Designing a minibinder against a phage tail assembly chaperone

The helical site on this phage tail assembly chaperone mixes hydrophobic side chains with charged and polar ones. A binder has to cover the greasy surface while paying for any polar group it strips of water. All structures and binding effects described here were inferred by computation, and none was measured.

Target sequence: MTKFVMTDKHLYWWPVTVRVPDPDNAGTFVEQSFEMQFEAQPREVLLACQERHAAATTDRERIEADKEQMRMCCRSWRGIVDERGADVPFSAERLDGLVGLPWGRAGIMTALAEANFGQEAKRGN

Starting binder, 64 residues: SISRESVLFTIRMFLQAHGGDASPELAEKVERLADEFFEKNPEQLDDEEAQELLRRIKEILAAN

Modelled complex:
């Protein structure tokens, strides 16, 4: 029997796949992947994020809402490297930059949706 | 198993991730698909149904 662990946070690693436009082949994409460390959030927190996104009237407002959601949900990453192959450490500034790119935002947010679907399925038991 | 409320909540996350400006037609298509899955039990899906719905949603979004 596994003992209950009392903790303020529930952190987990989840795979992220990003479809990056291929600079050498017009109209195609290269899949790149890494892992994000997400912090599980109460449904009410995620609902508030959805409401902010839905209330936005400009692309700028929507992107800022997405950045806020990602800052609340993302705690670390591993497997991101620069052009020289060196690890790129996680930071809030780097996260904002990645979310500001359409393919980065799509990849990370899809990963969050997948992780949340699995969590919601267990909650329904 | 997963409740209808949880499925709809998660569908909004997938649509939001797809591009923020997912067409009303695409959103309706995904929602109609989900409604089909709830015909046998309007309150919840079992684990097999939930995984199949997830697979189908990802197929629809990948095609767009």
């Amino acid at each position: 029997m596994t003992k209950f662990v009392m903790t303020d946070k529930h952190l987990y690693w989840w795979p992220v796949t990003v479809r990056v436009p291929d600079p050498d082949n017009a109209g195609t994409f290269v899949e790149q992947s890494f892992e994000m460390q997400f912090e599980a959030q109460p449904r009410e927190v995620l609902l508030a994020c959805q409401e902010r996104h839905a209330a936005a009237t400009t692309d700028r407002e929507r992107i800022e809402a997405d950045k806020e959601q990602m800052r609340m949900c993302c705690r670390s990453w591993r497997g991101i490297v620069d052009e020289r192959g060196a690890d790129v450490p996680f930071s809030a500034e780097r996260l904002d930059g990645l979310v500001g790119l359409p393919w980065g935002r799509a990849g990370i947010m899809t990963a969050l949706a997948e992780a949340n679907f699995g969590q919601e399925a267990k909650r329904g038991n | 198993s997963i409740s209808r409320e949880s499925v709809l909540f998660t569908i909004r996350m997938f649509l939001q991730a797809h591009g923020g400006d997912a067409s009303p037609e695409l959103a309706e298509k995904v929602e109609r698909l989900a409604d089909e899955f709830f015909e046998k039990n309007p309150e919840q899906l079992d684990d097999e149904e939930a995984q199949e719905l997830l697979r189908r949603i990802k197929e629809i979004l990948a095609a767009n």

In the starting model, the binder's first helix supplied most of the contacts, joined by its N-terminus, the loop after that helix and its third helix. Each mutant was compared with the parent sequence, the best design at that point. Mutations always refer to the binder.

I2L+F9H underperformed the start by a wide margin in silico. Leucine in the N-terminal loop kept isoleucine's contacts with target F117, E120 and A121. In the first helix, phenylalanine had rested against target R43, L46, L47 and Q50, whereas histidine met the leucines and hydrogen-bonded to Q50. The more polar ring was the likelier cause, although the pairing left that unproven.

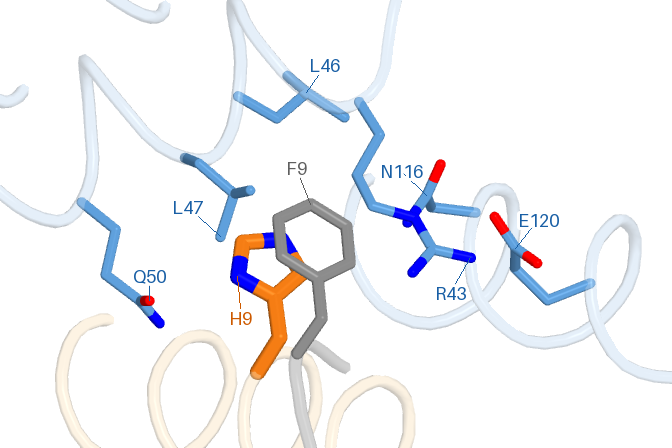
F9H beside target R43, L46, L47 and Q50, with the old side chain gray, the new one orange and target residues blue. Each close-up shows one of several predicted models, with close polar atoms joined by dashes; the text follows the consensus of the predictions, so the two can differ.

F14L+L54Y had a strongly negative predicted effect. At first-helix position 14, leucine kept target A113 but lost E114, while tyrosine in the third helix still met target F117. Binder I2 also lost some packing, and binder E5 its salt bridge to target R43, suggesting that the altered shapes disturbed the fit further away.

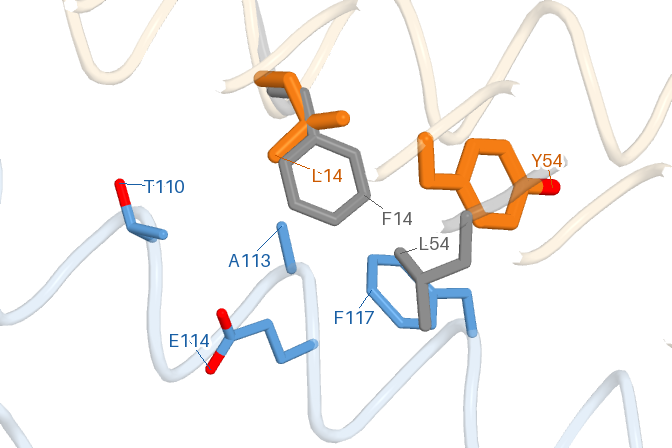
F14L+L54Y near target A113, E114 and F117.

Q16M was predicted to strengthen binding and was carried forward. This first-helix glutamine had lain against target H53 and M109 and hydrogen-bonded to D66 and Q69. Methionine gave up those bonds, kept the packing and added target Q50. Interface hydrogen bonds largely replace bonds to water, so a flexible nonpolar chain may have been the better bargain.

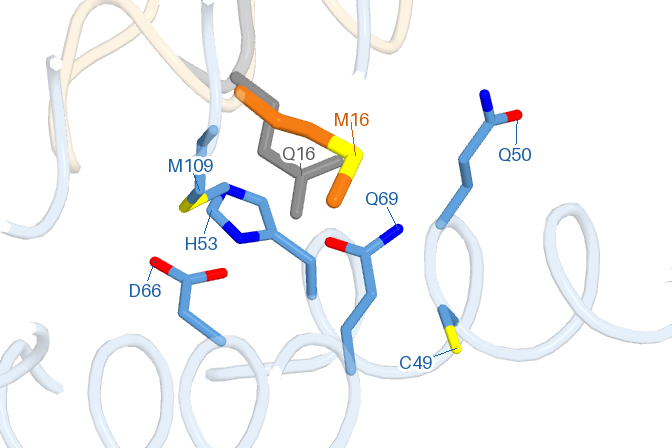
Q16M among target Q50, H53, D66, Q69 and M109.

E5D+A17L underperformed badly in silico. Within the first helix, aspartate preserved the salt bridge to target R43 and added a backbone hydrogen bond. Leucine contacted target A106 and M109 where alanine had met M109 and T110, and binder F14 lost target E114. Extra bulk at 17 may have pried the helix outward, but neither mutation was tested alone.

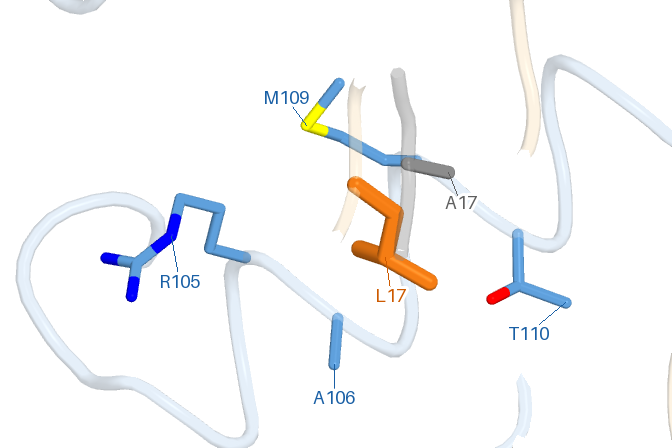
A17L beside target A106, M109 and T110.

G20E was essentially neutral in silico and was not kept. The loop glycine's backbone had hydrogen-bonded to target R62, while glutamate instead sat near the like-charged target D59. Both changes look unfavorable, so the contacts did not explain the tolerance.

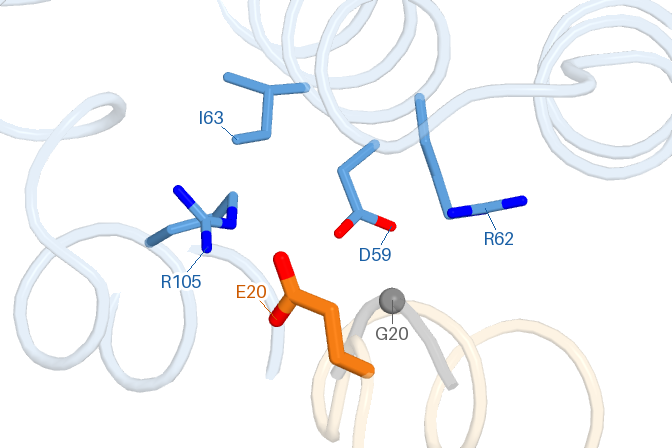
G20E near target D59 and R62.

F9D was predicted to weaken binding greatly. The mutant could not be placed reliably on the target, leaving its contacts unknown. A short, charged side chain was presumably a poor substitute for the ring that had covered target L46 and L47.

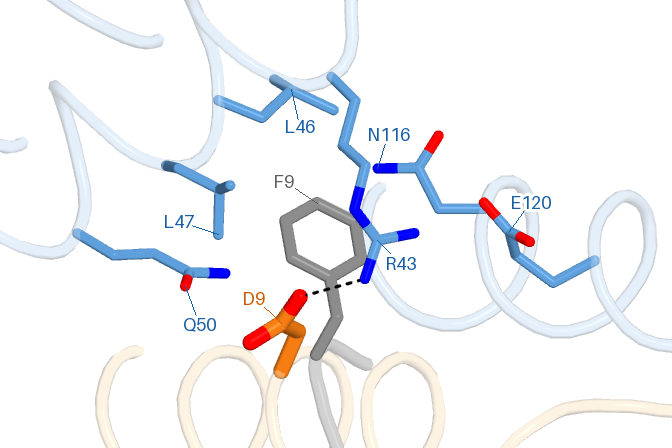
F9D with target R43, L46, L47 and Q50.

For M16H+A17M, the predicted effect was strongly negative. The parent's methionine had contacted target Q50, H53 and M109, and its alanine M109 and T110, but the mutant gave no trustworthy binding geometry. Polarity at 16, bulk at 17 or both could have been responsible.

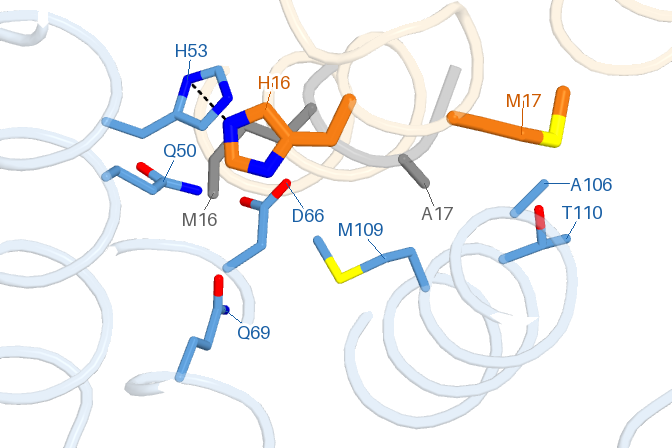
M16H+A17M with target Q50, H53, M109 and T110.

S3T+T10V outperformed the parent sequence in silico, and both mutations joined Q16M. Loop position 3 had no lasting target contact before or after. In the first helix, valine dropped threonine's hydrogen bond to target N116, retained F117 and gained E120. Binder F9 also reached E120, and binder S1 gained a hydrogen bond to the backbone of target N125. Valine swaps a hydroxyl for a methyl at nearly constant size, which plausibly suited the neighboring aromatic ring, though S3T may also have contributed.

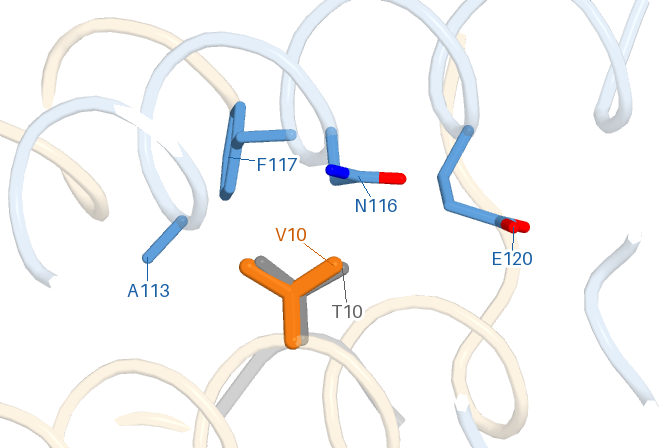
T10V beside target N116, F117 and E120.

M16Q+Q44P greatly underperformed the new parent sequence in silico. Restoring glutamine recovered a hydrogen bond to target Q69 but lost the packing against Q50, consistent with the earlier result at 16. Proline removed loop residue 44's faint contact with target G124 and, by restricting the backbone, may have added its own cost.

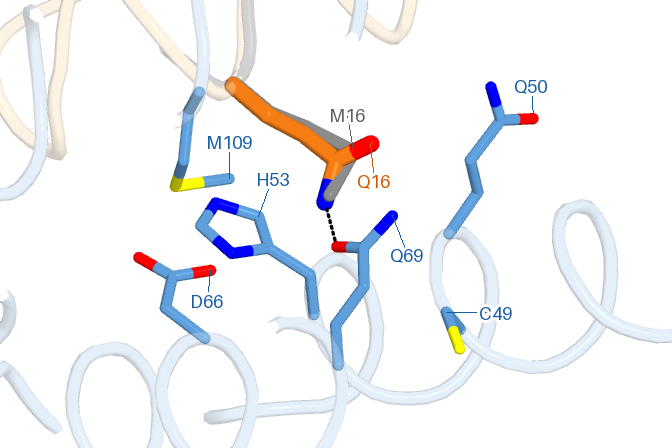
M16Q among target Q50, H53, Q69 and M109.

S6G left predicted binding about unchanged, and serine stayed. In the first helix, serine had hydrogen-bonded to target R43 and E120, which glycine only grazed, while binder E5 gained packing against R43. Either that compensated, or the bonds were worth little.

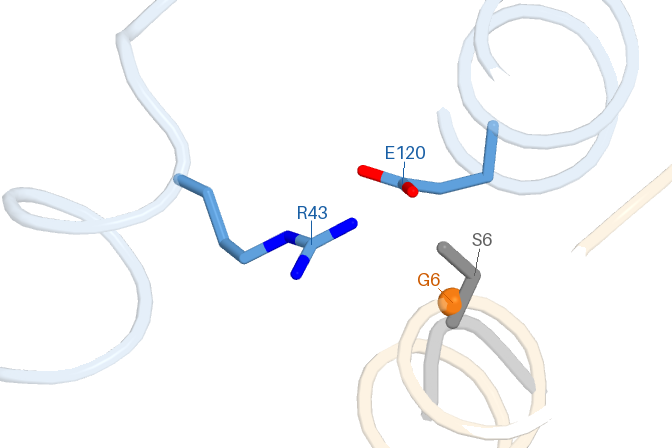
S6G near target R43 and E120.

K58W had a negative predicted effect. The third-helix lysine had formed a salt bridge with target E114, whereas tryptophan merely brushed T110 and E114. Binder S1 also lost its bond to the backbone of target N125. The large ring apparently covered too little surface to repay the lost charge pair.

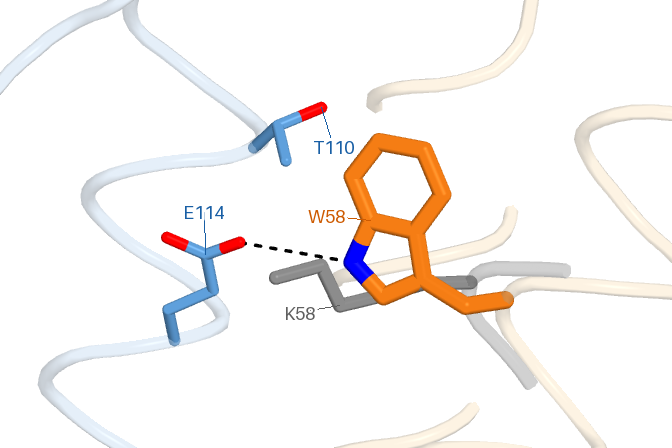
K58W beside target T110 and E114.

M16E was predicted to weaken binding sharply. Methionine's packing gave way to glancing contacts with target H53 and R62, and the binder shifted. Despite new contacts with target A113, E120 and R123, it lost the S1 bonds to target G124 and N125 and the E5 salt bridge. A carboxylate was probably costly to bury here, especially near target D66.

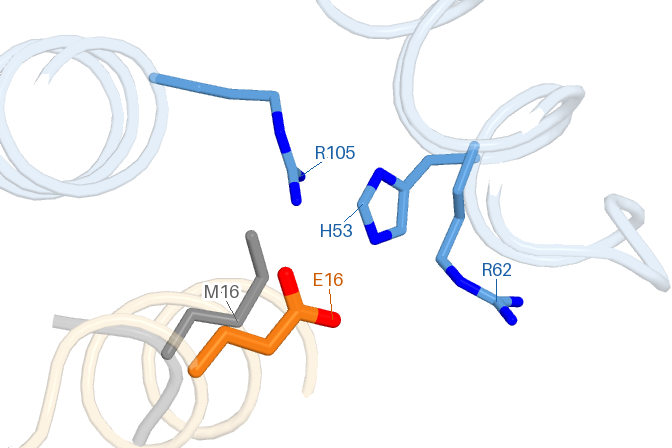
M16E with target H53, R62 and R105, the old binder overlaid on the new pose.

Q44M underperformed by a large margin in silico. Both the old and new loop residues only skimmed target G124, and binder S1 lost its bond to the backbone of target N125. These small changes did not account for so large an effect.

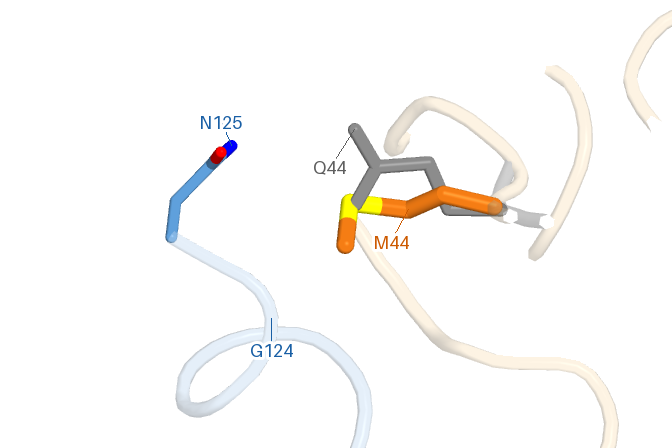
Q44M near target G124 and N125.

The predicted effect of F9N was strongly negative. Asparagine kept the backbone hydrogen bond to target Q50 but none of the ring's packing against R43, L46, L47, Q50 and E120. Binder S1 also let go of target G124 and N125. Because asparagine is neutral, lost hydrophobic coverage offered a better common explanation than charge for the position 9 results.

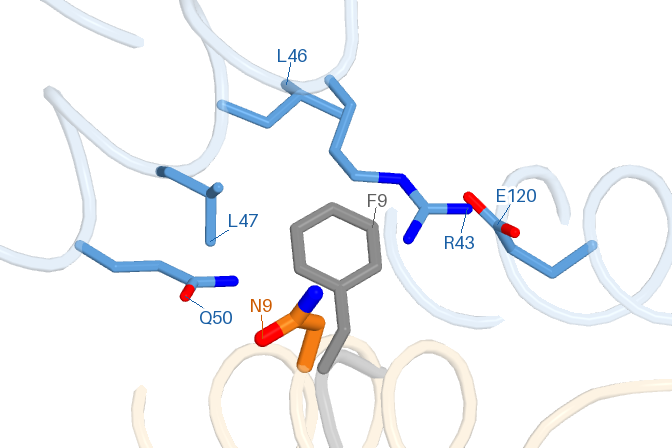
F9N with target R43, L46, L47, Q50 and E120.

I2V was predicted to weaken binding substantially. Isoleucine had nestled against target F117, E120 and A121, but valine, one carbon smaller, made no persistent contact. Neighboring binder S1 lost its bonds to target G124 and N125, suggesting that isoleucine's reach helped pin down the N-terminus.

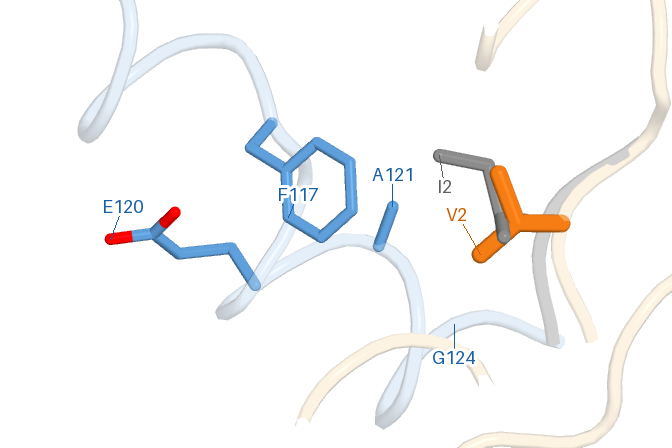
I2V near target F117, E120 and A121.

M13Q+D21Q underperformed the parent sequence in silico. At first-helix position 13, glutamine kept target A113 and N116 and added a hydrogen bond to N116, but lost L112. Loop residue 21 lost its contact with target H53, and binder S1 its bond to the backbone of target N125. The new hydrogen bond seemingly failed to offset these losses, though the two mutations' shares could not be separated.

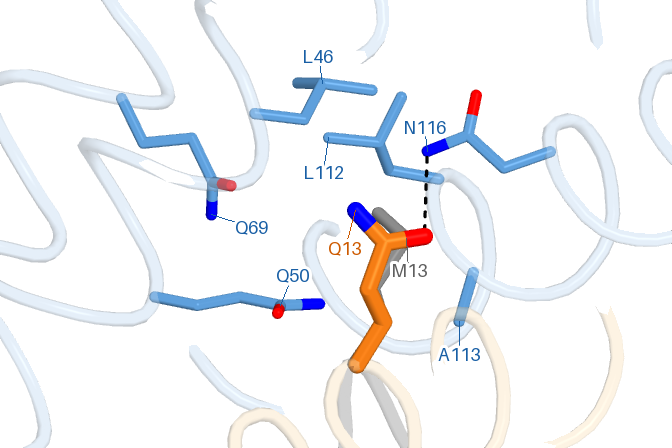
M13Q beside target L112, A113 and N116.

The best design overall was S3T+T10V+Q16M, which far outperformed the start in silico and had a confidently modelled interface.

Final sequence: SITRESVLFVIRMFLMAHGGDASPELAEKVERLADEFFEKNPEQLDDEEAQELLRRIKEILAAN

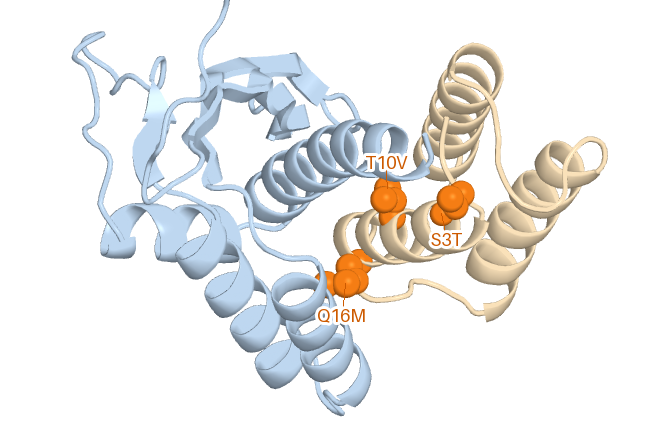
The final complex, with the target pale blue, the binder pale orange and the S3T, T10V and Q16M side chains as orange spheres.

For this target, the predictions favor well-fitted nonpolar side chains at the binder's N-terminus and along its first helix. The clearest cases are isoleucine at 2 against target F117 and A121, phenylalanine at 9 over target L46 and L47, and methionine at 16 against target Q50, H53 and M109. Paired mutations give more tentative support to binder V10, M13, F14 and L54, and to a small residue at 17. Among polar positions, the predictions favor keeping binder K58 opposite target E114 and, for unclear reasons, binder Q44, while positions 6 and 20 each tolerated the one change tried. They disfavor polar or charged replacements at 9 and 16, shortening residue 2, and trading the salt bridge at 58 for a ring that finds little to cover.